Antibody Fv designs against a ribbon-helix-helix antitoxin

An aspartate on an acidic helical face sat at the center of this site, touched by four side chains of the starting antibody Fv, with a hydrophobic patch nearby. The target was a ribbon-helix-helix domain protein, the antitoxin component of a toxin-antitoxin system.

Target sequence: MITVQEVIEIRKINKILDKIEFCKKNTTKVEIKLFLMSIEQQFILKNSLTEKQMSALEGIYDAIMDYKDALWNDVGEAHLSTWG

Starting Fv: VH: DVQLQESGPSLVKPSQTLSLTCSVTGDSVTRIKLSWIRKFPGNRLEYMGYVRSDGSTYYNPSLKSRISITRDTSKNQYYLDLNSVTTEDTATYYCANGSLNYWGQGTLVTVSA VL: DIVLTQSPATLSVTPGNSVSLSCRASQSVFFYLHWYQQKSHESPRLLIKFENQLESGIPSRFSGSGSGTDFTLSINSVETEDFGMYFCQQTFALPRTFGGGTKLEIK

A model of the two together, with the target as the first chain:
């Protein structure tokens, strides 16, 4: 029997893994991709990220979303340079 | 080009809510990511949070329970609400776009009894 | 939070001379480091984005270098219009954070 708490934990795990995968697919920089692969490996093994790792994942995600917002808005502010 | 301008009260009493508006104008401007930044006396800058073009928000954990960033897309206006202010919230408040290359002129808000 | 330490706090220079301003991060921010100028009674102005990319309309005497934890803003042949505050900012991790600033003033 899956409890409400167990469902909540499964959704949290899937959300983190999806965010890591999204970031891996959407970064062009090898050093960032390697960082993401490293924290993904830790998450698979330990089911957790440190506060620093989580903050970085959110920052990288944020930077990716900045790039997508710039392309959508056509404001000229952050073409490809946001990712460079 | 995009132009941003902050408006709101210059004086707020402790325990009240500080409320500011950022008006965004310019040629062919659409919904943008809108950030709020403040500068304290002594030149310290703090990134407060943002609302993205898709409506999602981020708030600095130091302000999490007190801050709200909203928008009215029909007016191209963005709003900052900061609850339960103290004198430590005295600062110049700026709105800026997502890449921080367009800034409003800033508005000084003093929190004083 | 990632702490950015800028040094020196104040830098006095004669126009025509070159200067370098330092920004050090408490952990690697890779290339997610940006530089801003703020003159008295003005809003901050983006100078350099992503470590070394000059923002459109910024004079070429400004340049950025470094990576990871140590970053430098260089101004070749300082002009009188360059005096003011300079801030670094990181966007690698949330919350986004700024350095404490360096004041560039006339000697």
């Amino acid at each position: 029997m899956i409890t409400v708490q167990e469902v909540i934990e499964i959704r949290k795990i899937n959300k983190i893994l999806d965010k890591i995968e999204f970031c891996k697919k959407n970064t062009t920089k090898v050093e960032i991709k390697l960082f993401l692969m490293s924290i993904e490996q830790q998450f698979i093994l330990k089911n957790s990220l440190t506060e620093k790792q989580m903050s970085a994942l959110e920052g990288i995600y944020d930077a990716i979303m900045d790039y997508k917002d710039a392309l959508w808005n056509d404001v000229g502010e952050a073409h490809l340079s946001t990712w460079g | 080009d995009v132009q941003l301008q902050e408006s709101g009260p210059s004086l707020v009493k402790p325990s009240q809510t500080l409320s500011l508006t950022c008006s965004v104008t310019g040629d062919s401007v659409t919904r943008i990511k809108l950030s709020w930044i403040r500068k304290f006396p002594g030149n310290r800058l703090e990134y407060m949070g943002y609302v993205r073009s898709d409506g999602s928000t981020y708030y600095n954990p130091s302000l999490k329970s007190r801050i709200s960033i909203t928008r009215d897309t029909s007016k191209n206006q963005y709003y900052l609400d900061l609850n339960s202010v103290t004198t430590e919230d005295t600062a110049t408040y700026y709105c800026a776009n997502g890449s921080l290359n367009y800034w409003g002129q800033g508005t000084l808000v003093t929190v004083s009894a | 939070d990632i702490v950015l330490t800028q040094s020196p706090a104040t830098l006095s220079v004669t126009p025509g001379n070159s200067v370098s301003l330092s920004c050090r991060a408490s952990q690697s921010v890779f290339f997610y480091l940006h530089w801003y100028q703020q003159k008295s009674h003005e809003s901050p102005r983006l100078l350099i984005k992503f470590e070394n990319q000059l923002e459109s309309g910024i004079p070429s005497r400004f340049s950025g270098s470094g990576s990871g934890t140590d970053f430098t803003l260089s101004i070749n042949s300082v002009e009188t219009e360059d005096f003011g505050m300079y801030f670094c900012q990181q966007t690698f991790a949330l919350p986004r954070t700024f350095g404490g600033g360096t004041k560039l003033e006339i000697k």

All structures and binding changes here were computed, and none was checked by measurement. Numbering is sequential along each chain. Binder residues carry VH or VL, and all others are the target's. The central aspartate was D62. Each design was compared with the parent sequence, meaning the best one up to that point.

The first design paired VL Y32V in CDR-L1 with VL F92H in CDR-L3. The tyrosine had rested on I32 and A63, and the phenylalanine on F35, A56 and I60. When both were introduced, predicted binding declined sharply, and no reliable complex emerged. Both probably weakened hydrophobic contact, though their effects could not be separated.

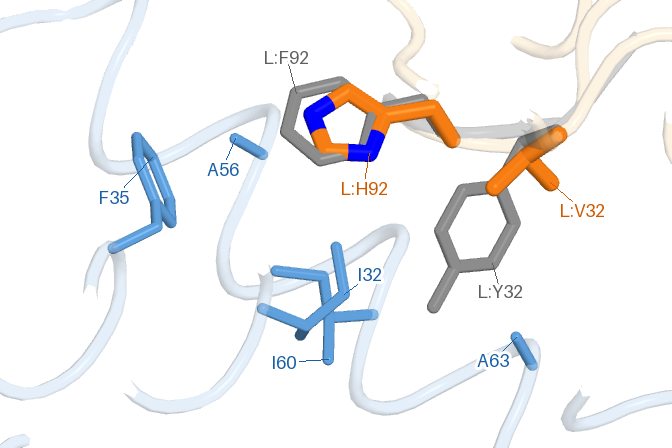
VL Y32V and VL F92H are laid onto the parent pose near I32, F35, A56, I60 and A63, with old side chains gray, new ones orange and target residues blue. Dashes in these pictures mark polar contacts in a single prediction; the text follows the consensus of the predictions, so the two can differ.

VH S99P, at a CDR-H3 serine with no steady contact, was combined with VL Y32R, at the tyrosine over I32 and A63. With these, the binder was expected to bind less tightly. The proline met D66, but the arginine only grazed the hydrophobic patch, and VH R52 lost its salt bridge to D66. Either mutation could have been responsible.

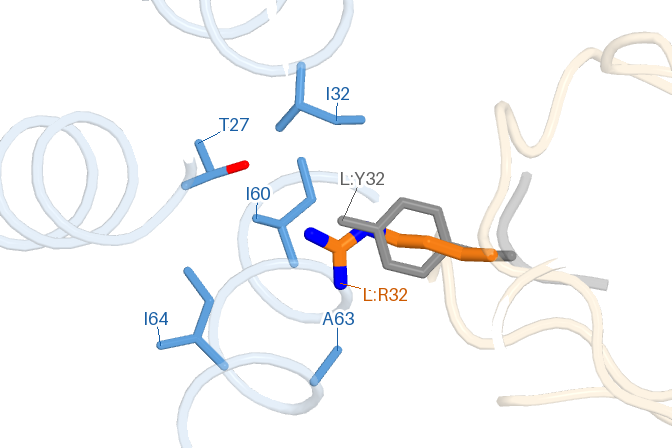
VL Y32R is shown with T27, I32, I60, A63 and I64.

VL F30W enlarged a CDR-L1 ring that lay against E31, I32 and F35. Carrying it, the binder was predicted to bind far worse than the parent sequence. It could not be placed with confidence, perhaps because the indole was too bulky.

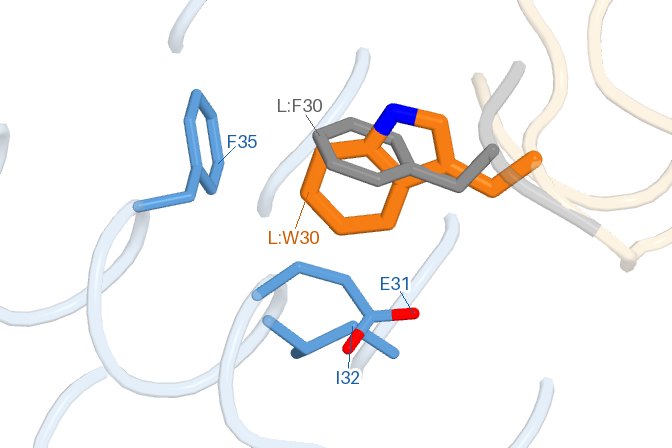
VL F30W is shown with E31, I32 and F35.

VL L94K replaced a CDR-L3 leucine that touched E58 and D62 and hydrogen-bonded to S55 through its backbone. Per the model, it probably impaired recognition severely. No dependable pose was found, so contacts could not explain why a positive charge failed beside two acids.

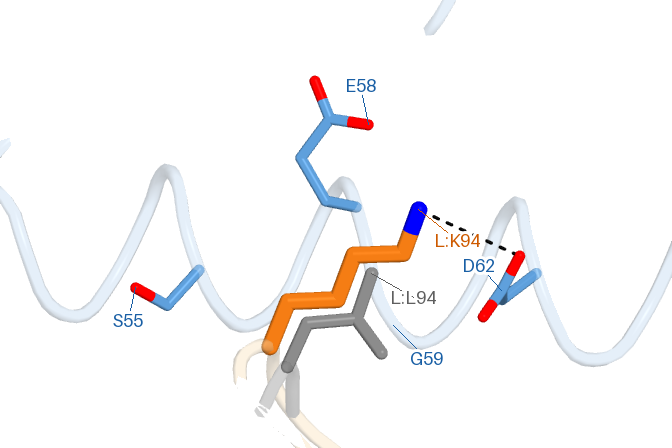
VL L94K is shown with S55, E58, G59 and D62.

VH S53Y changed a CDR-H2 serine that hydrogen-bonded to D69. When it was introduced, predicted binding improved, and this became the parent sequence. The tyrosine lay against D69 and VH R31 gained contact with W72, although a few contacts elsewhere lapsed. The ring may have covered this edge of the site better than a small side chain could.

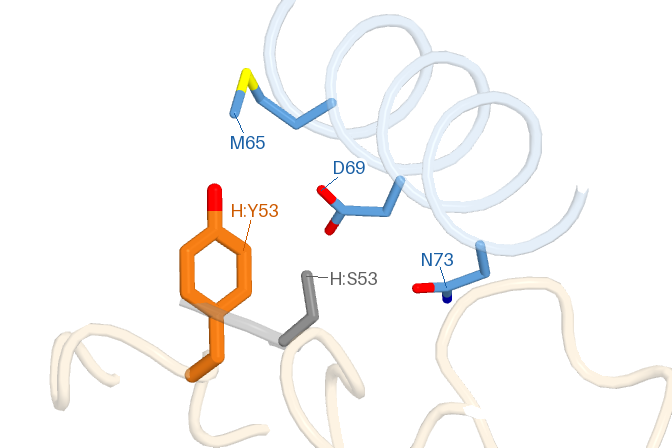
VH S53Y is shown with M65, D69 and N73.

VL Y32W put a larger ring on I32 and A63. With it, the binder was expected to bind much less tightly. The tryptophan also reached I60 and W83, but VH Y53 came off D69. Its bulk may have shifted the Fv, and the extra contacts did not compensate.

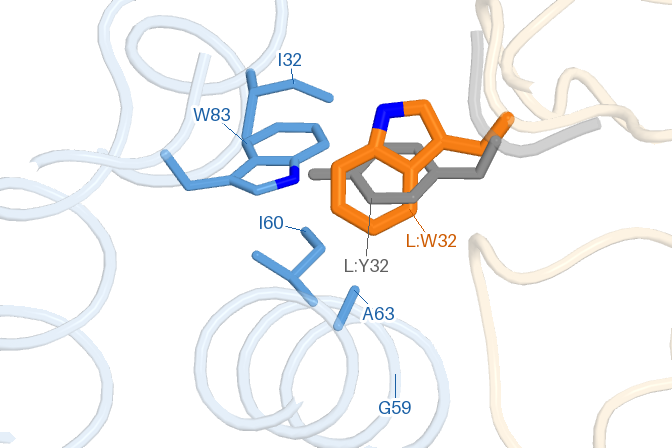
VL Y32W is shown with I32, G59, I60, A63 and W83.

VL Y32D exchanged the same tyrosine over I32 and A63 for a short acid. Carrying it, the binder fell far below the parent sequence in predicted binding, with no convincing pose. A carboxylate was probably a poor partner for these nonpolar residues.

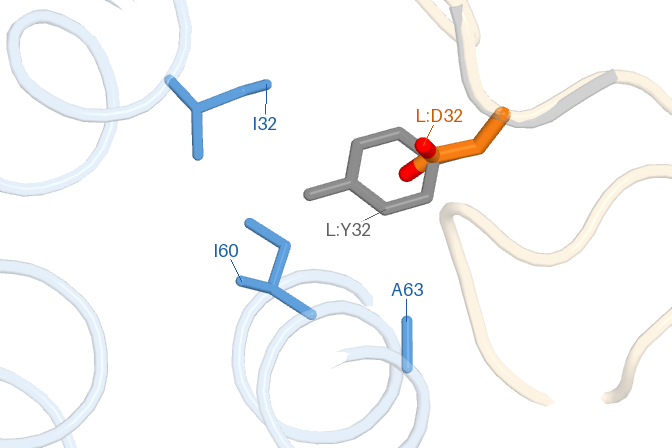
VL Y32D is laid onto the parent pose near I32, I60 and A63.

VH Y50L removed a CDR-H2 ring that leaned on D62. Per the model, recognition probably suffered greatly. Leucine scarcely reached D62, VL R96 lost its salt bridge there, and VH R52 left M65. The tyrosine likely helped organize the charged groups around the aspartate.

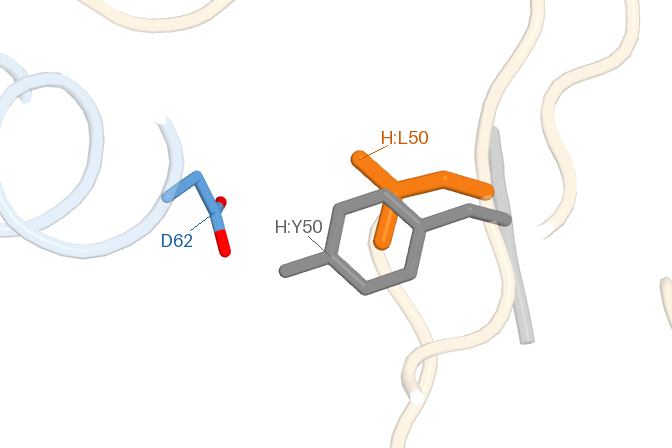
VH Y50L is shown with D62.

VL F92Y added a hydroxyl to the ring on F35, A56 and I60, while VL L94V shortened the leucine at S55 and E58. When they were introduced together, predicted binding dropped steeply. The valine kept the bonds to S55. The tyrosine gained a backbone hydrogen bond with I60, but both it and VL F30 lost F35. Uncovering F35 may have been the cost, though neither mutation was tested alone.

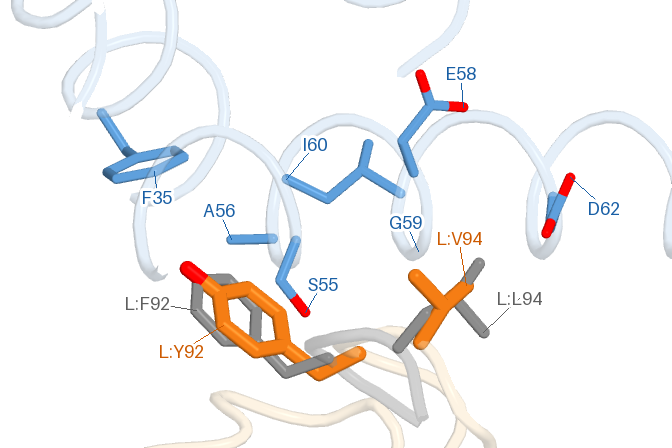
VL F92Y and VL L94V are shown with F35, S55, A56, E58, I60 and D62.

VH Y53T replaced the ring lying on D69. With it, the binder was expected to bind far less tightly. Threonine hardly touched D69, apparently offering neither the tyrosine's coverage nor the original serine's hydrogen bond.

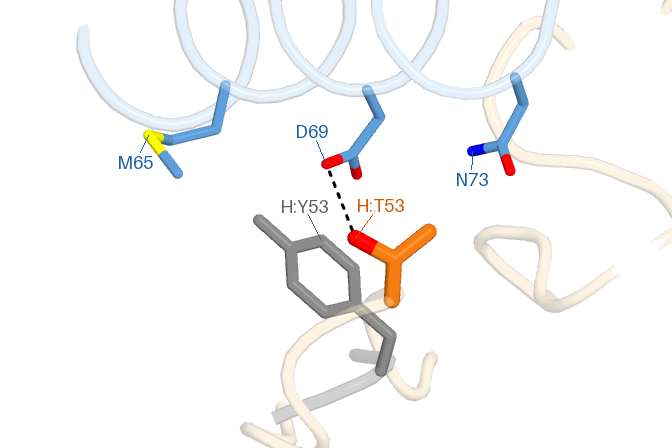
VH Y53T is shown with M65, D69 and N73.

VL F31L altered a CDR-L1 ring in contact with K29, E31 and I32. Carrying it, the binder was predicted to bind worse than the parent sequence. Leucine merely brushed E31, and although VL F92 picked up I32, the position seemed to have given up its contacts for little return.

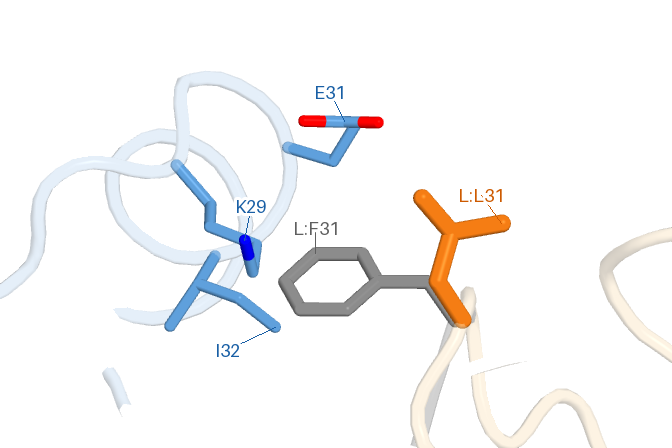
VL F31L is shown with K29, E31 and I32.

VL L94I rebranched the leucine at S55 and E58. Per the model, it probably left recognition about intact, and the parent sequence was retained. Isoleucine preserved the backbone-to-backbone bond with S55 and the contact with E58, as suited so conservative a change.

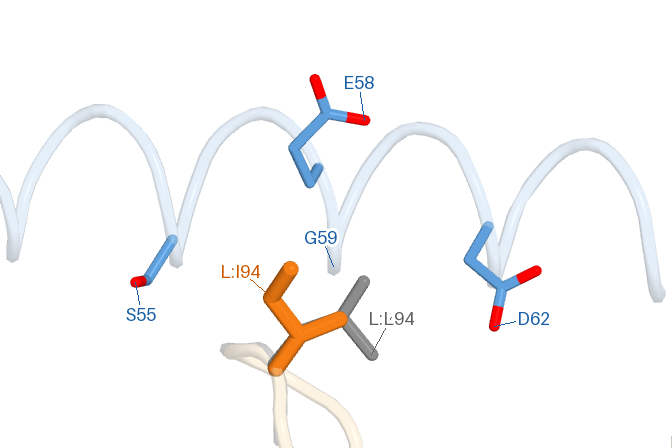
VL L94I is shown with S55, E58, G59 and D62.

VL F92V shrank the ring on F35, A56 and I60. When it was introduced, predicted binding declined heavily and no credible pose remained. Valine was presumably too short to span the patch.

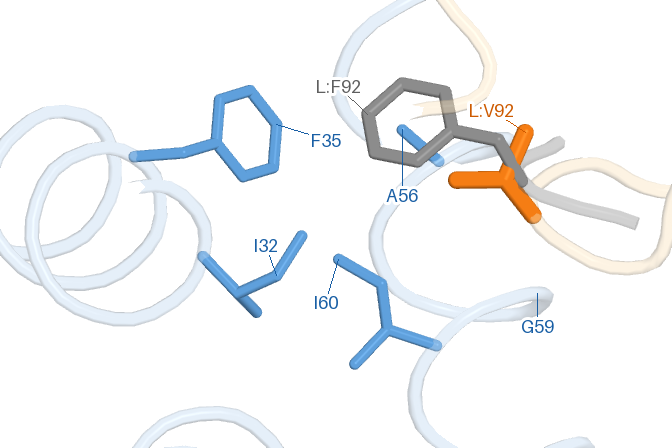
VL F92V is shown with I32, F35, A56, G59 and I60.

VL L94R put a long basic side chain in place of the leucine at S55 and E58. With it, the binder was expected to bind more tightly, and it became the parent sequence. Arginine kept the backbone-to-backbone bond with S55 and formed salt bridges to E58 and D62, while VH K33 and VH R52 gave up theirs to D62 and VH Y53 left D69. Lysine had failed here in an earlier parent sequence, so the likely advantage was the broad guanidinium spanning both acids, rather than charge alone.

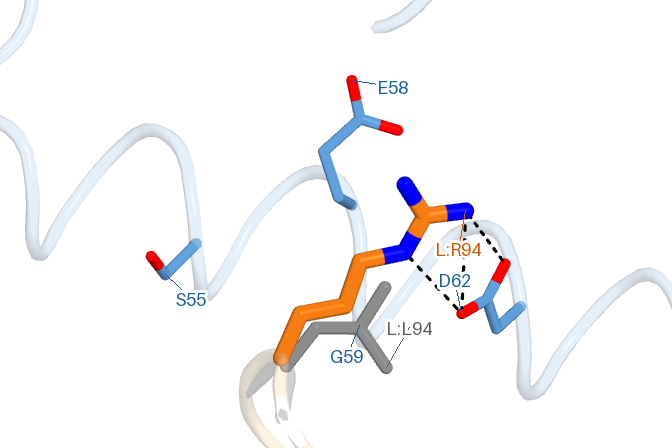
VL L94R is shown with S55, E58, G59 and D62.

VL F31D, at the ring on K29, E31 and I32, came with VL T91I, at a CDR-L3 threonine that skimmed G59. Carrying both, the binder was predicted to bind better than the parent sequence, and both were kept. The aspartate formed a salt bridge with K29, VL Y32 and VL F50 also closed on K29, and VL F92 gained I32. The isoleucine only brushed G59 and A63. The charge pair may have supplied what leucine at VL 31 could not, but neither mutation was isolated.

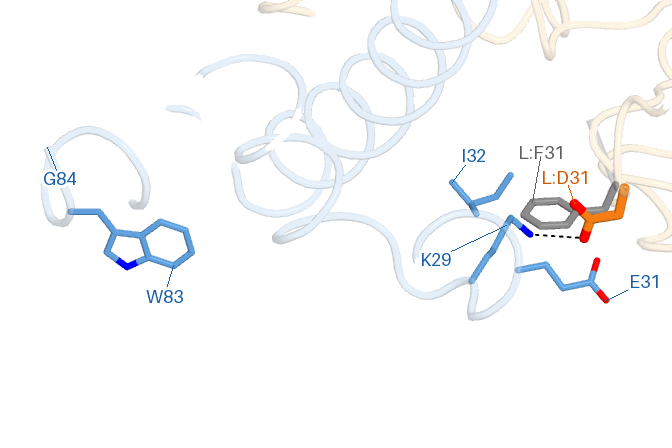
VL F31D is shown with K29, E31, I32, W83 and G84.

That design was the best overall. It carried VH S53Y, VL F31D, VL T91I and VL L94R, had a confidently modelled interface, and was predicted to bind far better than the start.

Final Fv: VH: DVQLQESGPSLVKPSQTLSLTCSVTGDSVTRIKLSWIRKFPGNRLEYMGYVRYDGSTYYNPSLKSRISITRDTSKNQYYLDLNSVTTEDTATYYCANGSLNYWGQGTLVTVSA VL: DIVLTQSPATLSVTPGNSVSLSCRASQSVFDYLHWYQQKSHESPRLLIKFENQLESGIPSRFSGSGSGTDFTLSINSVETEDFGMYFCQQIFARPRTFGGGTKLEIK

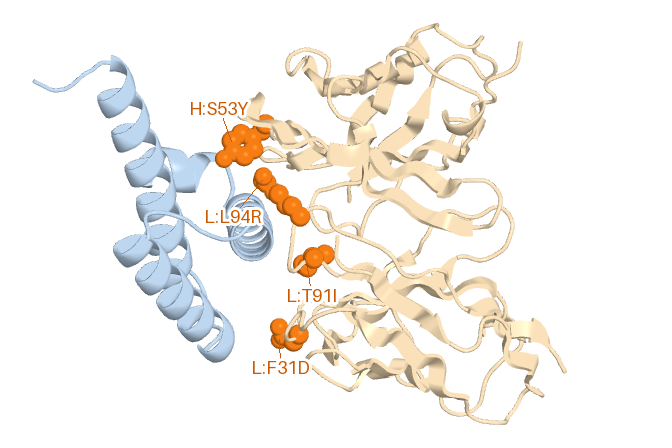
The whole final complex is shown with the target pale blue, the binder pale orange and side chains that differ from the start as orange spheres.

The predictions favored aromatic rings of the original size on the hydrophobic patch of I32, F35, A56, I60 and A63: phenylalanine at VL 30 and VL 92, and tyrosine at VL 32. On the acidic face, they favored arginine at VL 94 for E58 and D62, with its backbone bonded to S55, and tyrosine at VH 50 against D62. VH K33 and VL R96 paired with D66 and VH R52 with D69, though these were never varied. Tyrosine was preferred at VH 53, even without a steady contact in the final complex, and aspartate at VL 31 suited K29, at least alongside isoleucine at VL 91. The predictions argued against tryptophan, small or charged side chains on the hydrophobic patch, leucine at VH 50 or VL 31, threonine at VH 53, and treating lysine as a substitute for arginine at VL 94.